The target is thioredoxin from Desulfohalobiaceae.

Target sequence: MRTGEHGAEIKDLIASGVTLLDFSASWCGPCKAVEPVIEQLSQSYAGKAVIKKIDIDQHRDLAVQMGIQSVPTLIVFKDGQEKKRLIGAQSKDALQKALDAALS

Starting minibinder sequence: NDEADLNMTEEEFDRLLDSFMERLGRRIDERLPPEKEEAARFQSRLFIYAVETRRLARSARLQERLARENGKDELAELIRETMAEVLAEQ

Predicted complex (target, then binder):
Amino acid sequence: MRTGEHGAEIKDLIASGVTLLDFSASWCGPCKAVEPVIEQLSQSYAGKAVIKKIDIDQHRDLAVQMGIQSVPTLIVFKDGQEKKRLIGAQSKDALQKALDAALS
Amino acid sequence: NDEADLNMTEEEFDRLLDSFMERLGRRIDERLPPEKEEAARFQSRLFIYAVETRRLARSARLQERLARENGKDELAELIRETMAEVLAEQ
């Protein structure tokens, strides 16, 4: 189980550069549609941005701290600052646009 | 049983919530395939409220009531069935 300590690692992860967090859960049907998109983006943004799936069952305190009200929710950070929050399943194009905006 | 929410260690609550969410998700997947986004919103709000309040049964009753008020009667029934099953096993 990855609780508490993994949350501290996540806060360190978003502190610099561009990061996309995908908040999800195993009981969430629409979250499955996002998984292949996240895999593709991880490959195409390697070295440019960090992309990480966050299971809210394993990161309950972080989900509350980030104000997650539903899954999937995807958040783009730049240098520790939230730049974009996308609610619900998202297309690859929508996520690319959010990532590219943060990288520009 | 309202008192089920009151006399639980943090670890026991976490396991109960895990069990509830898994069982509810399975029921939804089996019986409500067309409107997965809406069900995911109710599941999410139930989960977050339960985490914030440490009151699983109350959170489930709230989401059951809200689902009925929004015309989602089958989802409300699945929430009720799932909570009844989990309470019976305590």
């Amino acid at each position: 189980m990855r609780t508490g300590e993994h949350g501290a690692e996540i806060k360190d992860l978003i502190a610099s550069g561009v990061t996309l967090l995908d908040f999800s859960a195993s009981w969430c049907g629409p979250c499955k549609a996002v998984e292949p998109v996240i895999e593709q983006l991880s490959q195409s943004y390697a070295g440019k941005a960090v992309i990480k799936k966050i299971d809210i069952d394993q990161h309950r305190d972080l989900a509350v701290q980030m104000g997650i009200q539903s899954v999937p929710t995807l958040i783009v950070f730049k240098d520790g600052q939230e730049k974009k929050r996308l609610i619900g399943a998202q297309s690859k194009d929508a996520l690319q646009k959010a990532l590219d905006a943060a990288l520009s | 049983n309202d008192e089920a929410d009151l006399n639980m260690t943090e670890e026991e609550f976490d396991r109960l919530l895990d069990s509830f969410m898994e069982r509810l998700g399975r029921r939804i997947d089996e019986r409500l395939p067309p409107e997965k986004e809406e069900a995911a919103r109710f599941q999410s709000r139930l989960f977050i409220y339960a985490v914030e309040t440490r009151r699983l049964a109350r959170s489930a009753r709230l989401q059951e009531r809200l689902a009925r008020e929004n015309g989602k009667d089958e989802l409300a029934e699945l929430i009720r069935e799932t909570m009844a099953e989990v309470l019976a096993e305590q």

All structures, and all gains, losses and neutral effects described here, are computed rather than measured.

## Mutant 1

After Q43Y and I48V, the predicted interface is much less stable. Binder Gln43, in helix 3, packs against target Trp27 and hydrogen-bonds to its backbone. Tyrosine packs against Trp27 and Cys28 and bonds to the Gly29 backbone instead. Position 48 remains peripheral, while binder Leu17 and Glu37 lose their packing on target Arg60 and Pro30, respectively, suggesting a shifted fit.

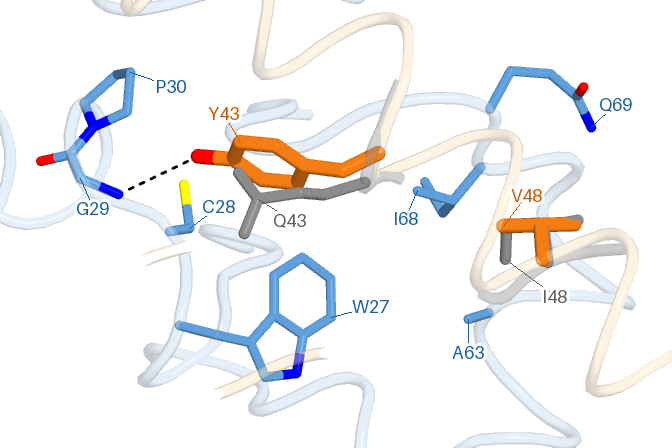
Q43Y and I48V near target Trp27, Gly29 and Ile68, with old side chains gray, new ones orange and target residues blue. Here and below, any dashes link polar atoms that lie close in one sampled model; the text counts only contacts that most of the models share.

## Mutant 2

Built from the starting design, the P33A/E35Y mutant is predicted to bind more strongly and becomes the current lead. Neither loop position touches the target consistently, so any effect is probably indirect. Binder Glu22 gains a hydrogen bond to target Ser26, while binder Gln43 loses its bond to Trp27.

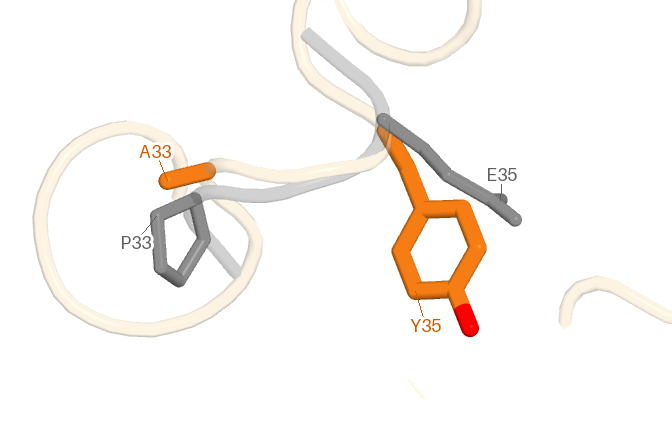
P33A and E35Y, with no target residue close enough to draw.

## Mutant 3

With D29H and Q43F, predicted affinity falls far below that of the current lead. Binder Asp29, in helix 2, only grazes target Gly29 and Lys32, and Gln43 rests against Trp27. The mutant has no reliable modelled placement. Both aromatic replacements at 43 accompany large losses, hinting at crowding, though neither is tested alone.

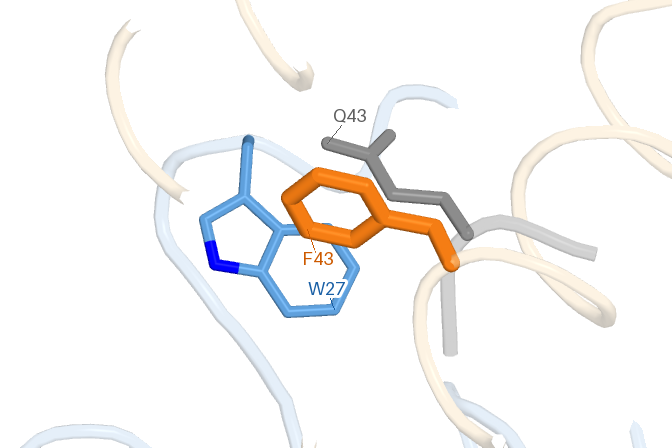
Q43F beside target Trp27.

## Mutant 4

The modelled interface after R45K and V51F is less stable than the current lead's. In helix 3, lysine brushes target Gln69 just as arginine does. Phe51 keeps valine's packing on target Arg60 and also reaches Val64. The contacts do not explain the decline.

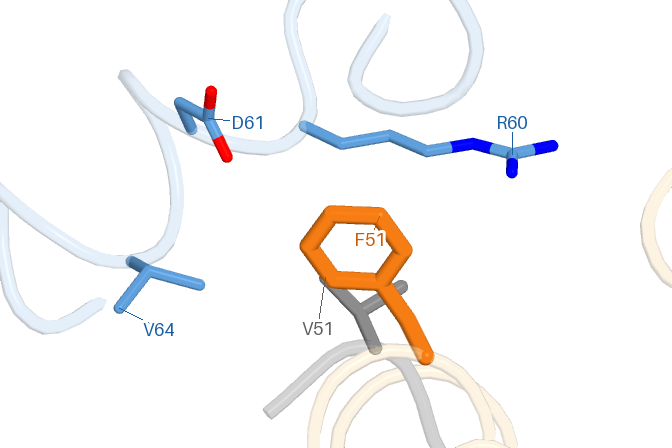
V51F with target Arg60, Asp61 and Val64.

## Mutant 5

The D14E/E52D mutant is predicted to be a much weaker binder than the current lead. Lengthening binder residue 14, in helix 2, coincides with loss of its salt bridge to target Arg60; the shorter Asp52 leaves target Val64. Binder Asp18 and Val51 also lose their Arg60 contacts. New backbone hydrogen bonds from binder Phe47 and Ala50 to Arg60, and Arg41 packing on target Ser70, apparently fail to compensate.

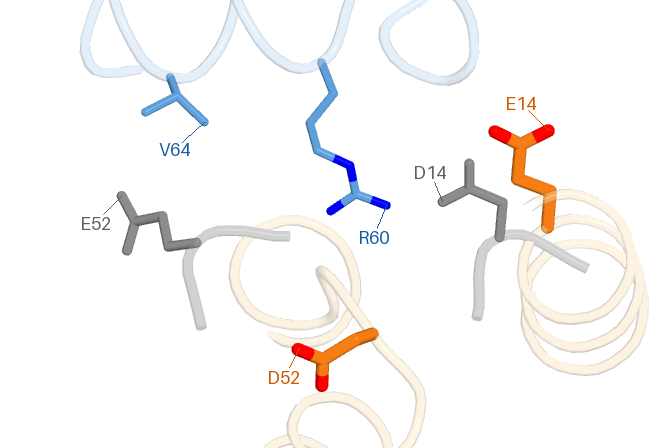
D14E and E52D with target Arg60 and Val64.

## Mutant 6

Q43A with E52R raises predicted affinity, and both edits enter the current lead. Binder Ala43 still packs against target Trp27, and Arg52 against Val64, while binder Glu22 loses its bond to Ser26. A nonpolar methyl may suit the tryptophan ring, and arginine's long stem may suit valine, but the contributions cannot be separated.

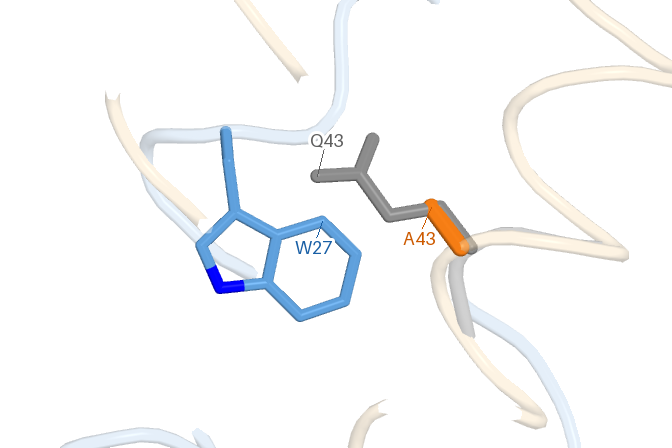
Q43A beside target Trp27.

## Mutant 7

After R41H and A43V, the interface is predicted to be less stable than the current lead's. Binder position 41, in helix 3, trades a faint contact with target Ser70 for one with Gln69. Valine retains alanine's packing on Trp27. These small changes offer no clear cause.

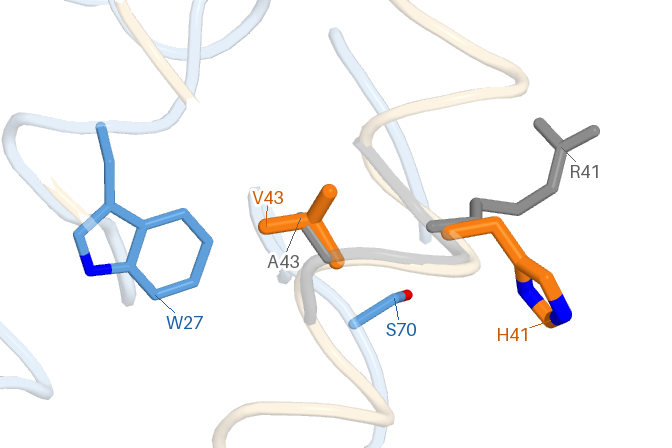
A43V and R41H with target Trp27 and Ser70.

## Mutant 8

Built from the current lead, the L17Y/D29G mutant is expected to bind far more weakly. In helix 2, Leu17 only skims target Arg60, whereas tyrosine packs against Arg60 and Asp57 and hydrogen-bonds to the latter. Binder Phe47 loses its Asp57 packing, and Asp18 no longer sits near that like charge. Position 29 loses its faint target contact. Tyrosine may displace Phe47, or glycine may loosen the helix.

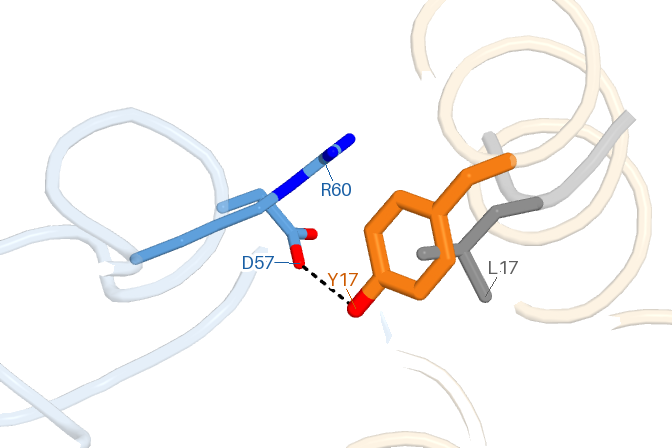
L17Y with target Asp57 and Arg60.

## Mutant 9

With A43S and I48V, computed affinity drops sharply from the current lead. Binder Ala43 lies against target Trp27, and Ile48 lightly touches Ala63 and Ile68; the mutant cannot be placed with confidence. Serine's hydroxyl may suit the ring poorly, and valine offers less nonpolar surface.

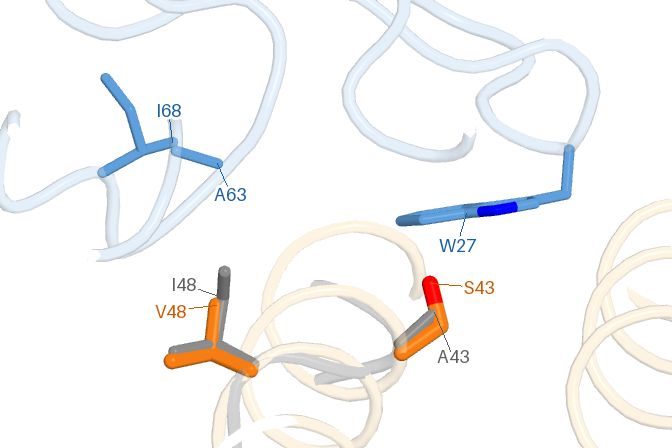
I48V and A43S laid onto the earlier design's pose, with target Trp27, Ala63 and Ile68.

## Mutant 10

The predicted interface after F47L and I48V is much less stable than the current lead's. Binder Phe47, in helix 3, spans target Trp27, Ile56, Asp57 and Arg60; leucine retains only Ile56 and Arg60. Val48 remains marginal, and binder Ala40 and Arg52 lose their packing on Pro30 and Val64, respectively. The broad aromatic ring probably fills this site better, although I48V is also present in earlier large losses.

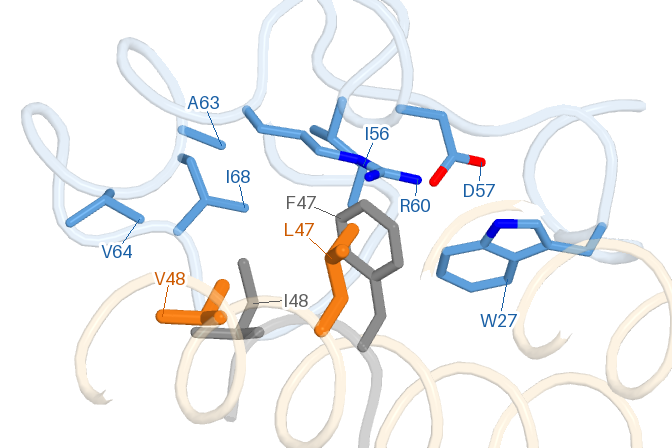
F47L and I48V with target Trp27, Ile56, Asp57, Arg60 and Ile68.

## Mutant 11

The D14E/D18N mutant is predicted to bind about as well as the current lead, which is retained. Here binder Glu14 preserves the salt bridge to target Arg60, so the longer acid can be accommodated. Neutralizing Asp18, in helix 2, removes bridges to target Arg2 and Arg60 but also a like-charge pairing with Asp57, and these effects may cancel. Binder Ile48 gains packing on Gln69.

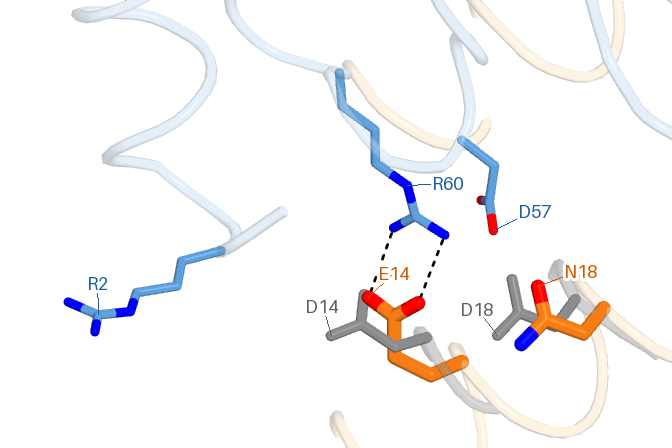
D18N and D14E with target Arg2, Asp57 and Arg60.

## Mutant 12

E37L with R41L leaves predicted affinity far below the current lead's. Both helix 3 leucines keep the previous contacts, 37 against target Pro30 and 41 faintly with Ser70, and binder Ser44 gains packing on Trp27. The contacts give no explanation; the charged side chains may help support the binder's own helix.

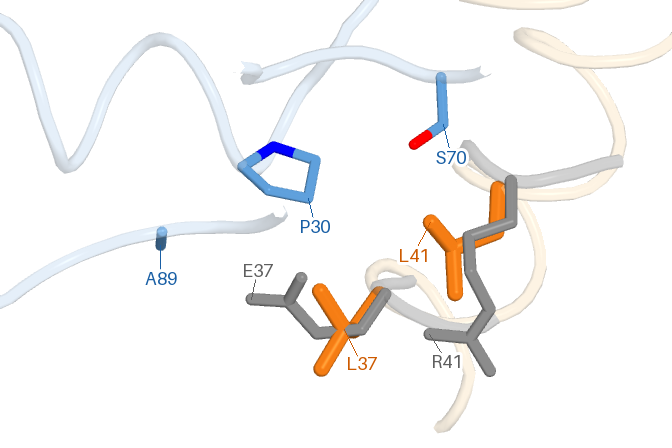
E37L and R41L with target Pro30, Ser70 and Ala89.

## Mutant 13

After L17F and F47L, the modelled interface is far less stable than the current lead's. No dependable arrangement emerges to replace binder Leu17's light touch on target Arg60 or Phe47's broad packing from Trp27 to Arg60. An aromatic ring at 17 apparently cannot make up for removing the one at 47.

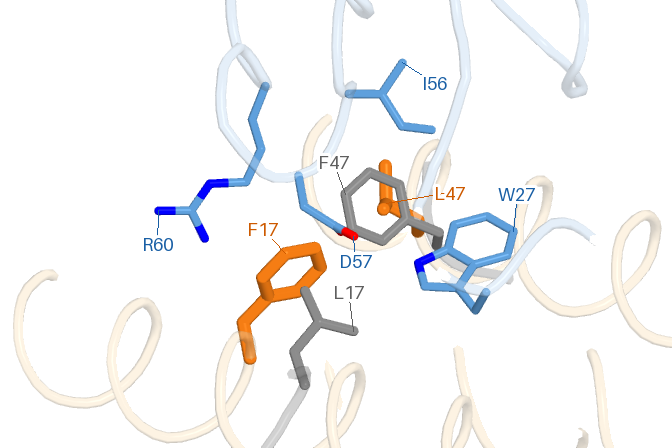
F47L and L17F with target Trp27, Ile56, Asp57 and Arg60.

## Mutant 14

Built from the current lead, the L17I/D29Q mutant is a much weaker predicted binder. Isoleucine grazes target Arg60 as leucine does, and binder Gln29 loses aspartate's slight contact with target Gly29. So small a change in contacts does not account for the result; altered packing within the binder is possible.

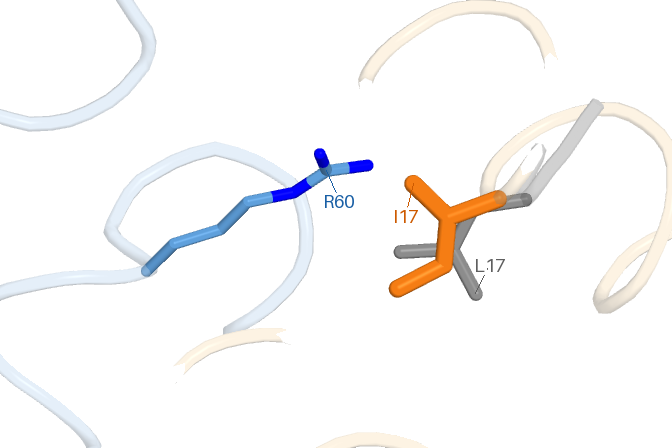
L17I beside target Arg60.

## Mutant 15

With D18E and A43I, predicted affinity rises, and this mutant becomes the current lead. Binder Glu18 loses aspartate's bridges to target Arg2 and Arg60 and remains near the like-charged Asp57. Ile43 keeps the Trp27 packing and may cover more of the ring. Size alone is an incomplete explanation, since the valine mutant fares worse than its alanine parent, and neither edit is isolated.

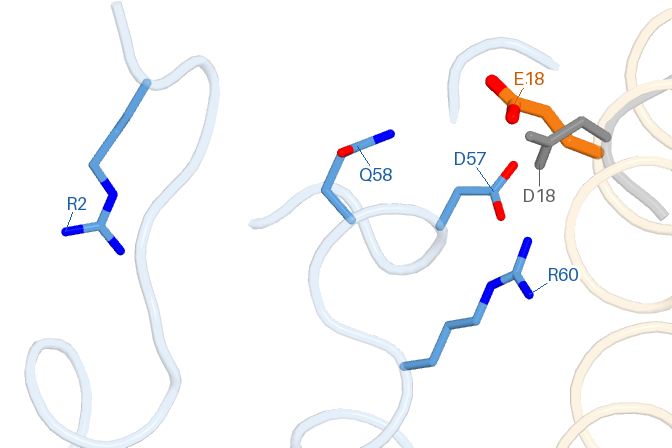
D18E with target Arg2, Asp57, Gln58 and Arg60.

## Mutant 16

The interface after E37M and R52H is predicted to be much less stable than the current lead's. Binder Met37 keeps glutamate's packing on target Pro30, but His52 loses arginine's contact with Val64. As with Asp52, a shorter side chain may lack the necessary reach, though removing the charge at 37 could also contribute.

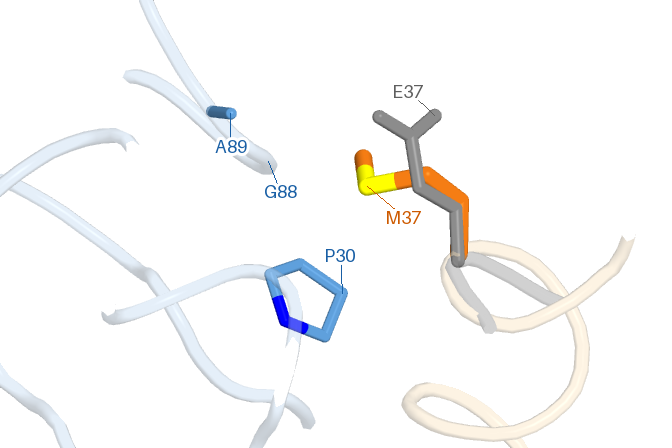
E37M with target Pro30, Gly88 and Ala89.

## Mutant 17

The D14W/G25I mutant is expected to bind far more weakly than the current lead, and its position on the target is uncertain. Tryptophan cannot reproduce binder Asp14's salt bridge to target Arg60. Gly25, also in helix 2, lies just beside target Trp27, where isoleucine may not fit.

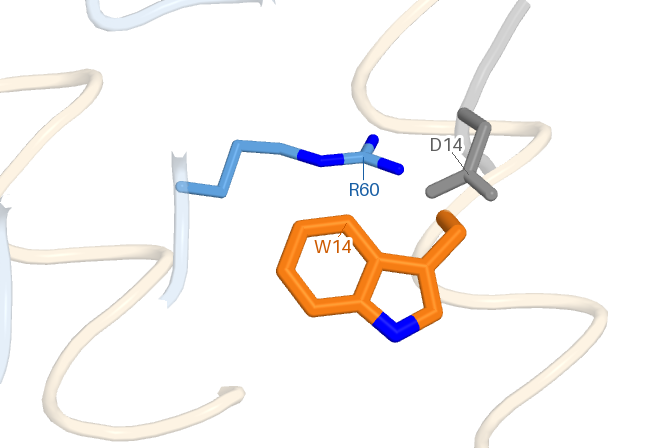
D14W beside target Arg60.

## Final design

Mutant 15 is the best overall, carrying P33A, E35Y, E52R, D18E and A43I. It has a confidently modelled interface and is predicted to bind far better than the starting design.

Final sequence: NDEADLNMTEEEFDRLLESFMERLGRRIDERLAPYKEEAARFISRLFIYAVRTRRLARSARLQERLARENGKDELAELIRETMAEVLAEQ

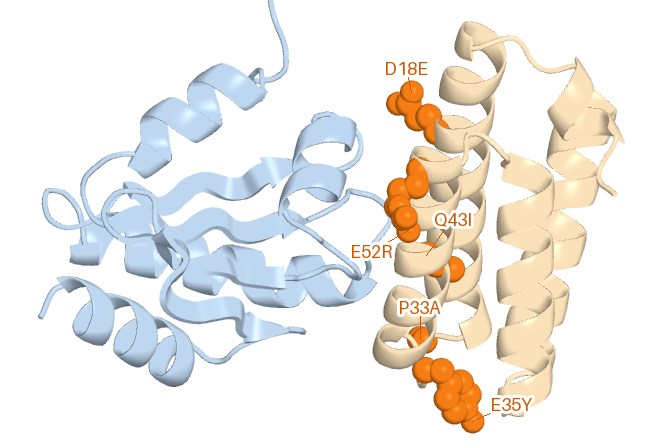
The final complex, with the target pale blue, the binder pale orange and side chains that differ from the start as orange spheres.

The predictions favor nonpolar coverage of target Trp27 by binder Met21, Ile43 and Phe47, with the phenylalanine ring also reaching Ile56, Asp57 and Arg60. Binder Ser44 adds packing on Trp27 and Ser70 and a hydrogen bond to the Val71 backbone. Target Arg60 is best met by an acid at binder position 14, with Leu17 and Val51 packed alongside; salt bridges from position 18 appear dispensable. Binder Lys36, Glu37 and Ala40 cover target Pro30, Ile48 meets Ile68, and a long side chain at 52 reaches Val64.

The predictions disfavor aromatics or serine at binder position 43, smaller residues at 47, 48 or 52, nonpolar replacements for Glu37, bulk at 14 and 25, and replacing Leu17 or Asp29. Because every edit is tested with a partner, these preferences remain inferences.